Biochemist: The target is a sigma factor-like helix-turn-helix DNA-binding protein from Flavobacteriaceae.

Target sequence: MEELDPPLINQLISKVTQEIKKLPPKCQAIFVLSKKDGLTNKEISEYMEVSVKTVEAHITNAFEILREKLGEEYSSFLFLLFGKYQGNPVISSSTTK

Starting minibinder: PSLEEAARRLREVFERAARRVADAERRGGSLREILRILRDFETEVKAVFAEADEEDLPVLERVFDEGRDEGFLERYAEYLNQ

Here is the predicted structure of the unmutated complex.
Amino acid sequence: MEELDPPLINQLISKVTQEIKKLPPKCQAIFVLSKKDGLTNKEISEYMEVSVKTVEAHITNAFEILREKLGEEYSSFLFLLFGKYQGNPVISSSTTK
Amino acid sequence: PSLEEAARRLREVFERAARRVADAERRGGSLREILRILRDFETEVKAVFAEADEEDLPVLERVFDEGRDEGFLERYAEYLNQ
């Protein structure tokens, strides 16, 4: 029950994890496969039997929900955890080129 | 900047952010302080990518992924896997 104070970064991770658990079931499943199991979007699309674009849409929706629930100050933490710098603005939000 | 210079700068950005987070945690800092350090980190990463040649971006994206996975998340991977 009672534990030592965890590192601050672990407290941030815990808050993000709590919000991940509240994601719509399909969004959550896809997000976990990408994060925990390290599957590519193509591998997830084959496993879930959906298109790669559908996988991308669920990941985008998951980020939108997380940003809304956690607030703008978590944006950079989400960038650290899940960022992809392939010209995809999802992680950089709407204002980056 | 050359690809090698950009890659070195990006790795330094990761190392600096990790050190600042560790220092803040040792001082008993706040979650807000950590989030501010990460905001600076994101800004510095974007600056590296903004100054890079478009031909070098795929390699720099790989360097980014390595810095995140080996530099930052490796220390907390145990926590994420629970």

Structural biologist: All structures and binding outcomes here are computer predictions, not measurements.

Biochemist: Binder L31 touches target L8 and L12, while binder L35 touches target L12, E73 and Y74. Is binding better or worse with L31->K/L35->I?

Structural biologist: Neither; predicted binding is about equal, so the parent sequence stays. In a shifted pose, K31 forms a salt bridge with target E73, and I35 touches only that glutamate. The charge pair may offset lost hydrophobic packing.

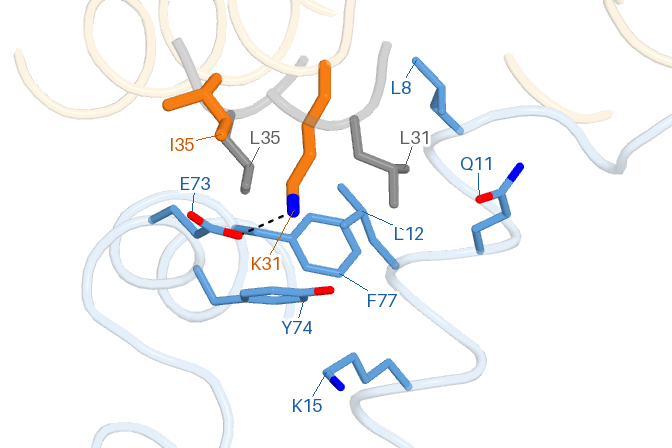
L31->K/L35->I near target L8, L12, E73 and Y74, with old side chains gray, new ones orange and target residues blue. Each close-up shows one of several predicted models, with close polar atoms joined by dashes; the text goes by what most predictions agree on, which may be fewer bonds.

Biochemist: Binder loop residue G29 grazes target L8, and binder Y79 contacts target I13. What happens with G29->L/Y79->F?

Structural biologist: Modelled binding stays put. L29 still only skims the target, while the new phenylalanine adds target F82. Binder R68 loses a hydrogen bond, perhaps cancelling that gain.

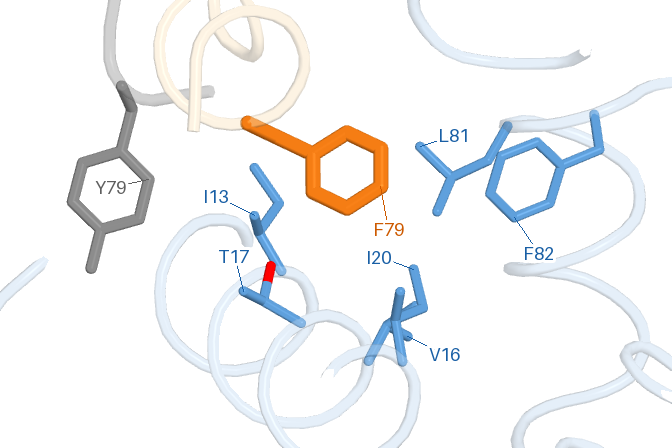
Y79->F near target I13 and F82, with the old binder overlaid on the new pose.

Biochemist: Binder L35 meets target L12, E73 and Y74, while binder L57 has no steady partner. Does L35->F/L57->W cost affinity?

Structural biologist: No, we gain predicted affinity, and this variant becomes the parent sequence. F35 keeps the same neighbours, W57 makes no lasting contact, and binder R68 switches its hydrogen bond from the backbone of target G83 to L81. Phenylalanine may fill its patch more fully, but neither substitution can be credited alone.

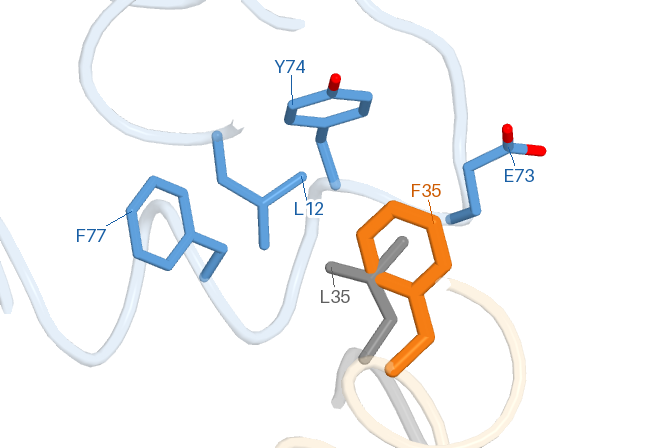
L35->F beside target L12, E73, Y74 and F77.

Biochemist: Binder R68, in helix 3, also lies against target L80 and L81. Is R68->Q better or worse?

Structural biologist: Neither, by prediction. The pose moves, and glutamine hydrogen-bonds to both leucines' backbones, possibly compensating for arginine's lost packing.

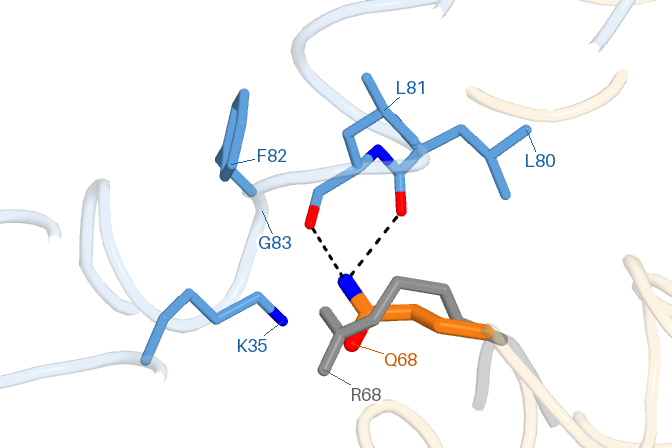
R68->Q near target K35, L80 and L81.

Biochemist: Suppose we introduce L31->I, where binder helix 2 meets target L8 and L12. What happens?

Structural biologist: Computed binding holds steady. Isoleucine keeps only target L12, suggesting that this position's other contact is dispensable.

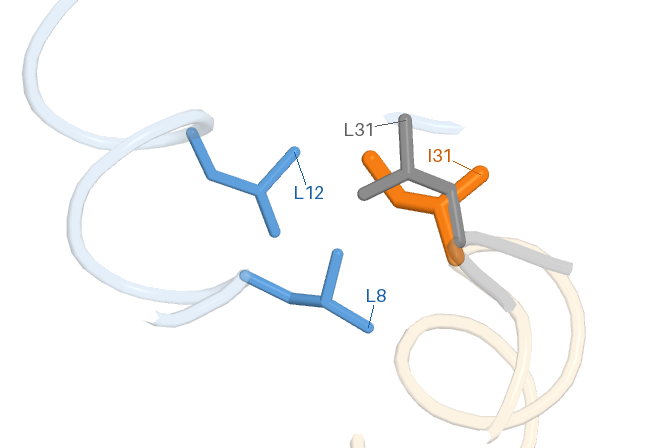
L31->I beside target L8 and L12.

Biochemist: Binder V21, in helix 1, rests on target I9. Do we lose affinity with V21->I?

Structural biologist: No, predicted affinity is kept. Isoleucine preserves that hydrophobic contact, and binder F14 now reaches target L80, without evident benefit.

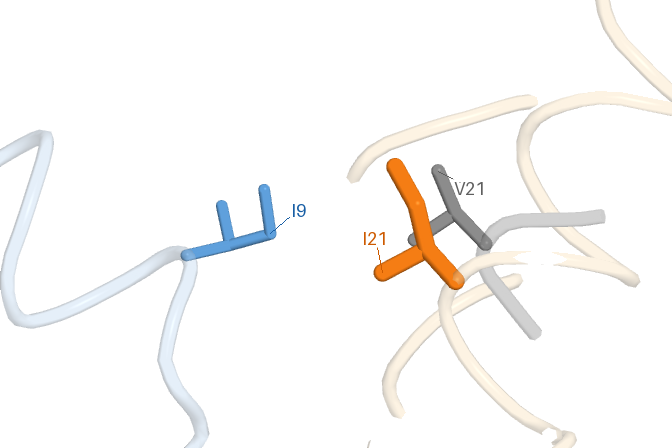
V21->I beside target I9.

Biochemist: Binder Y76 covers target P7, I9, N10 and I13. Does Y76->V leave binding better or worse?

Structural biologist: It looks about equal in the model. Valine only brushes target I9, but the pose shifts, bringing binder L73 onto target I13 and binder L80 onto target P7. Those contacts may replace the ring's contribution.

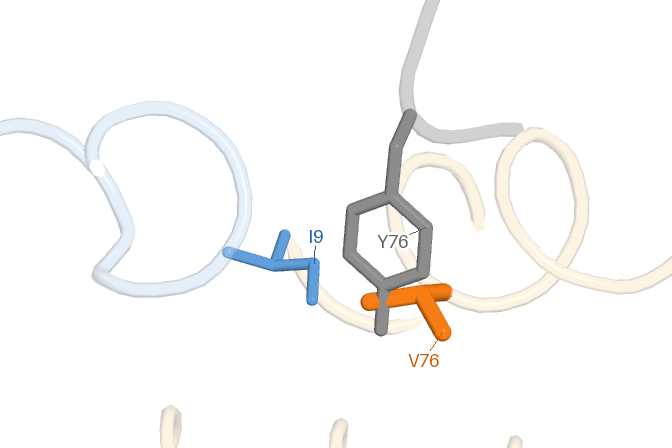
Y76->V near target I9, with the old binder overlaid on the new pose.

Biochemist: Binder E42 hydrogen-bonds to target S76 and lies against it and target F79. What does E42->T do?

Structural biologist: Binding is expected to stay level. Threonine keeps the hydrogen bond and the contact with target F79, so a negative charge seems unnecessary.

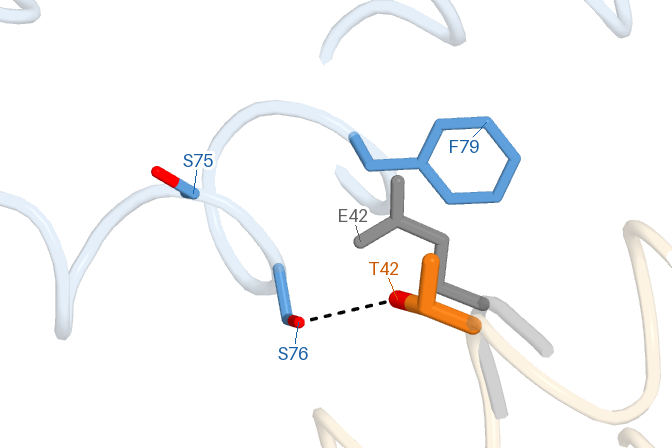
E42->T beside target S75, S76 and F79.

Biochemist: Binder E25 touches target P7 and L8 and hydrogen-bonds to the backbone of target L8 and I9. Does E25->Y cost affinity?

Structural biologist: Yes, predicted affinity falls. Tyrosine contacts target L4, P6 and L8, bonding instead to the backbone of target D5 and P6. Glutamate probably better suits the exposed backbone amides where the target's helix begins.

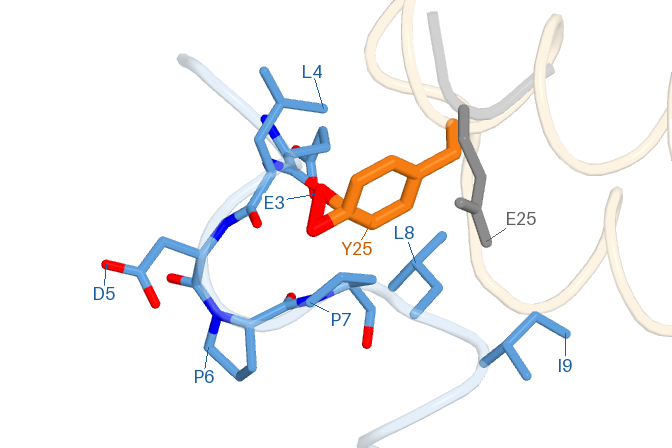
E25->Y alongside target residues E3 through I9.

Biochemist: Binder V45 sits against target F79, while binder W57 lacks a stable contact. Is V45->L/W57->K better or worse?

Structural biologist: Worse, in the prediction. Leucine retains target F79 and lysine hydrogen-bonds to target Y85, but the binder shifts, losing contacts from its L38 to target S76 and its F64 to target L80. Either substitution could be responsible.

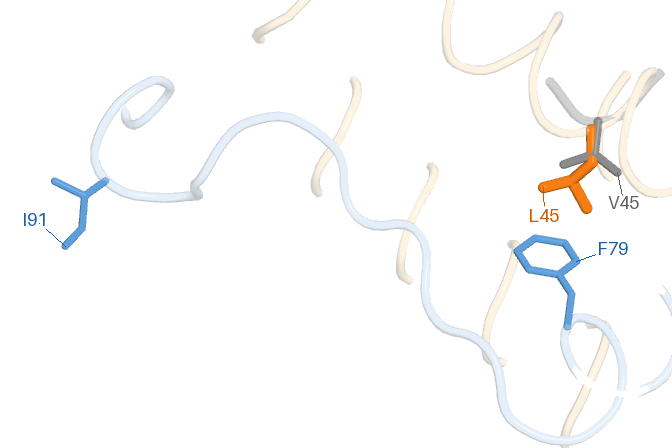
V45->L near target F79 and I91.

Biochemist: Binder E61, in helix 3, leans on target K84. What happens with E61->N?

Structural biologist: Predicted binding increases, making this the parent sequence. Asparagine keeps target K84 and adds packing and a backbone hydrogen bond with target Y85; its amide, which can both donate and accept, may suit this loop. As the pose adjusts, binder F14 meets target L80 and binder Y76 bonds to the backbone of target L8 and I9, though binder E25 loses its bond to the latter.

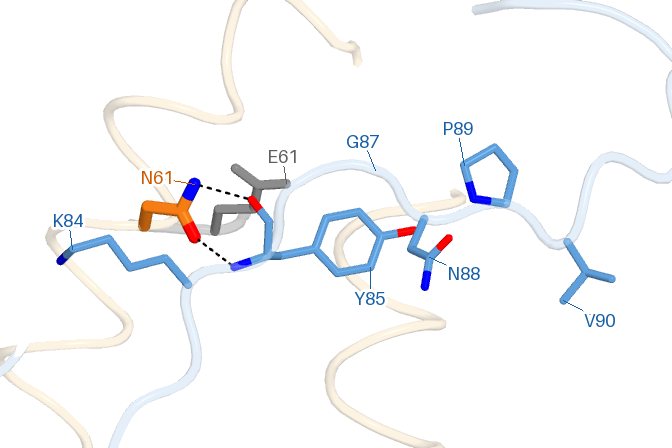
E61->N beside target K84, Y85 and G87.

Biochemist: With binder F14 now against target L80, do we lose affinity through F14->Y?

Structural biologist: Yes, modelled affinity drops. Tyrosine scarcely reaches that leucine, and binder Y76 loses both backbone hydrogen bonds. The added hydroxyl may fit poorly in these nonpolar surroundings.

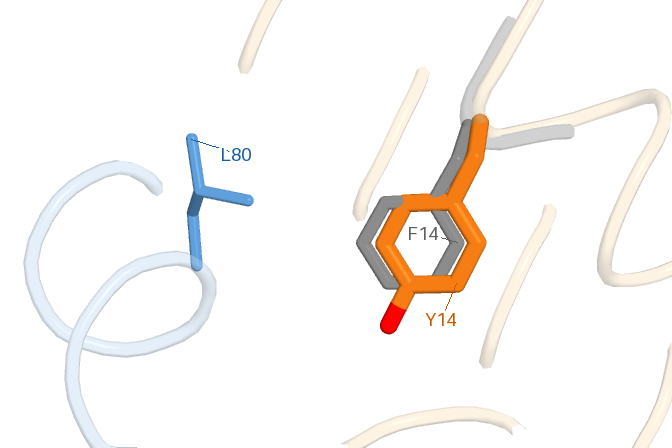
F14->Y near target L80.

Biochemist: Binder R68 contacts target L80 and L81, bonding to the latter's backbone; binder R75 has no steady contact. Is R68->Q/R75->Q better or worse?

Structural biologist: Far worse, as computed. Q68 hydrogen-bonds to target K35 and both leucines' backbones, and Q75 touches target N10, but the pose changes and binder Y76 loses its backbone bonds. R68->Q alone is neutral in the earlier parent sequence, so the cause could be R75->Q, the combination or the new background.

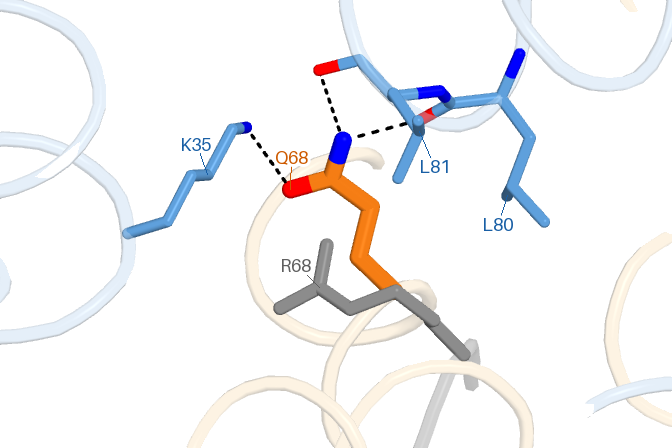
R68->Q beside target K35, L80 and L81.

Biochemist: Binder F14 and F72 both touch target L80, and F72 also meets target I9. What does F14->Y/F72->Y do?

Structural biologist: Predicted binding decreases. Both rings keep their partners, but in the shifted pose binder V21 loses target I9 and binder Y76 loses target P7. F14->Y is unfavorable alone, so the second hydroxyl's role is unclear.

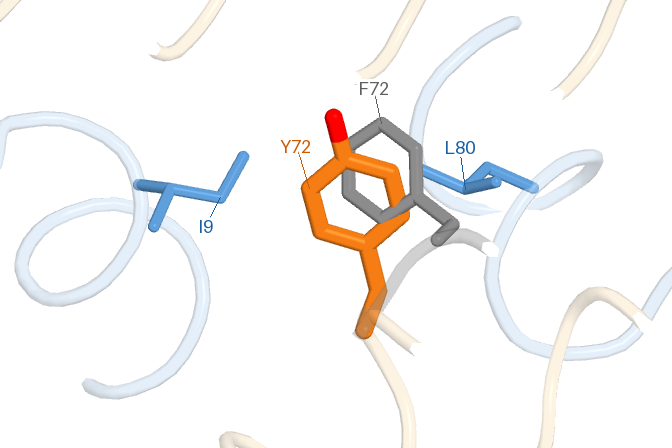
F72->Y near target I9 and L80, with the old binder overlaid on the new pose.

Biochemist: Binder L73 only grazes target I9 and I13. Would L73->G cost affinity?

Structural biologist: Yes, affinity is expected to fall. Glycine makes no steady contact, the binder moves, and its Y76 loses both backbone bonds. Glycine's flexibility may destabilize helix 3.

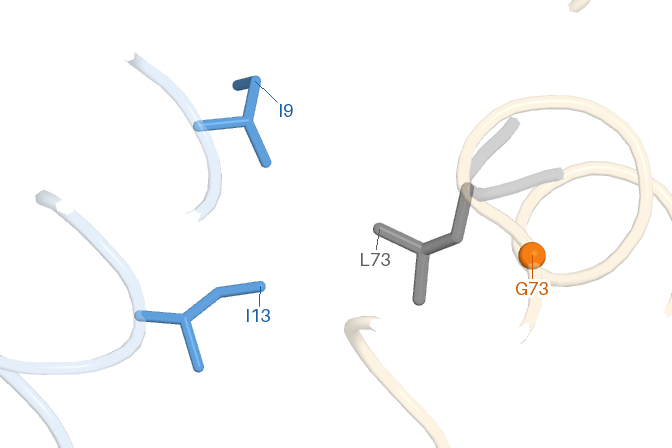
L73->G near target I9 and I13.

Biochemist: Binder F72 rests against target I9 and L80, while binder Y79 now lacks a regular partner. Is F72->Y/Y79->L better or worse?

Structural biologist: Worse, according to the model. Y72 keeps both contacts and L79 reaches target I13, but binder Y76 loses target P7 and its backbone bonds as the pose shifts. That may outweigh the gain, though neither substitution is isolated.

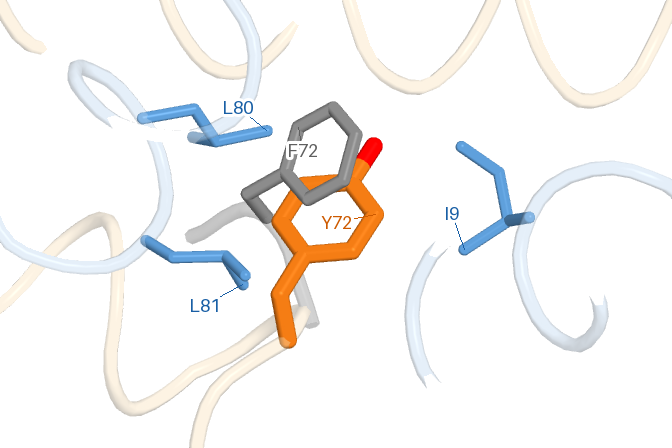
F72->Y near target I9, L80 and L81, with the old binder overlaid on the new pose.

Biochemist: Binder W57 now lies against target Y85 and G87. What happens if we introduce W57->H?

Structural biologist: Computed binding weakens. Histidine merely brushes target N88, and in the altered pose binder F14 and F72 each lose a contact. The smaller ring probably cannot cover the loop as tryptophan does.

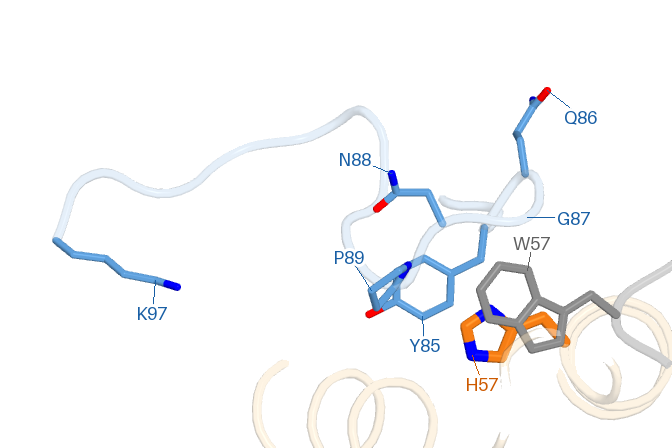
W57->H near target Y85, G87 and N88.

Biochemist: Which variant is best overall?

Structural biologist: The one carrying L35->F/L57->W/E61->N. It is predicted to bind far better than the starting design, with a confidently modelled interface.

Final sequence: PSLEEAARRLREVFERAARRVADAERRGGSLREIFRILRDFETEVKAVFAEADEEDWPVLNRVFDEGRDEGFLERYAEYLNQ

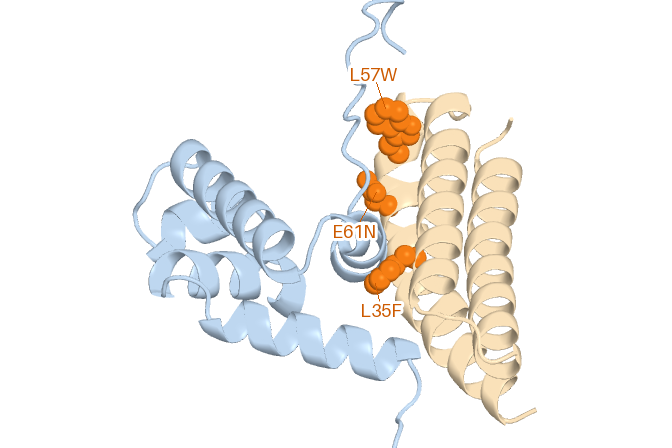
The final complex, with the target pale blue, the binder pale orange and the side chains from L35->F/L57->W/E61->N as orange spheres.

Biochemist: So what does this target want from a binder?

Structural biologist: The predictions favor a hydrophobic face over target L8, I9, L12, F77, F79 and L80, supplied by binder F14, V21, L31, F35, L38, F41, V45, F64 and F72. They favor large aromatics at binder positions 35 and 57, introduced together, and polar groups that reach the target's backbone, especially binder E25 and N61. Binder R68 and Y76 also bond to backbone, although each is replaceable in an earlier parent sequence.

On that earlier binder, isoleucine at 21 or 31 and threonine at 42 are also tolerated. The predictions disfavor tyrosine at 14 or 25, histidine at 57 and glycine at 73, along with both pairs containing F72->Y, V45->L/W57->K and, most strongly, R68->Q/R75->Q.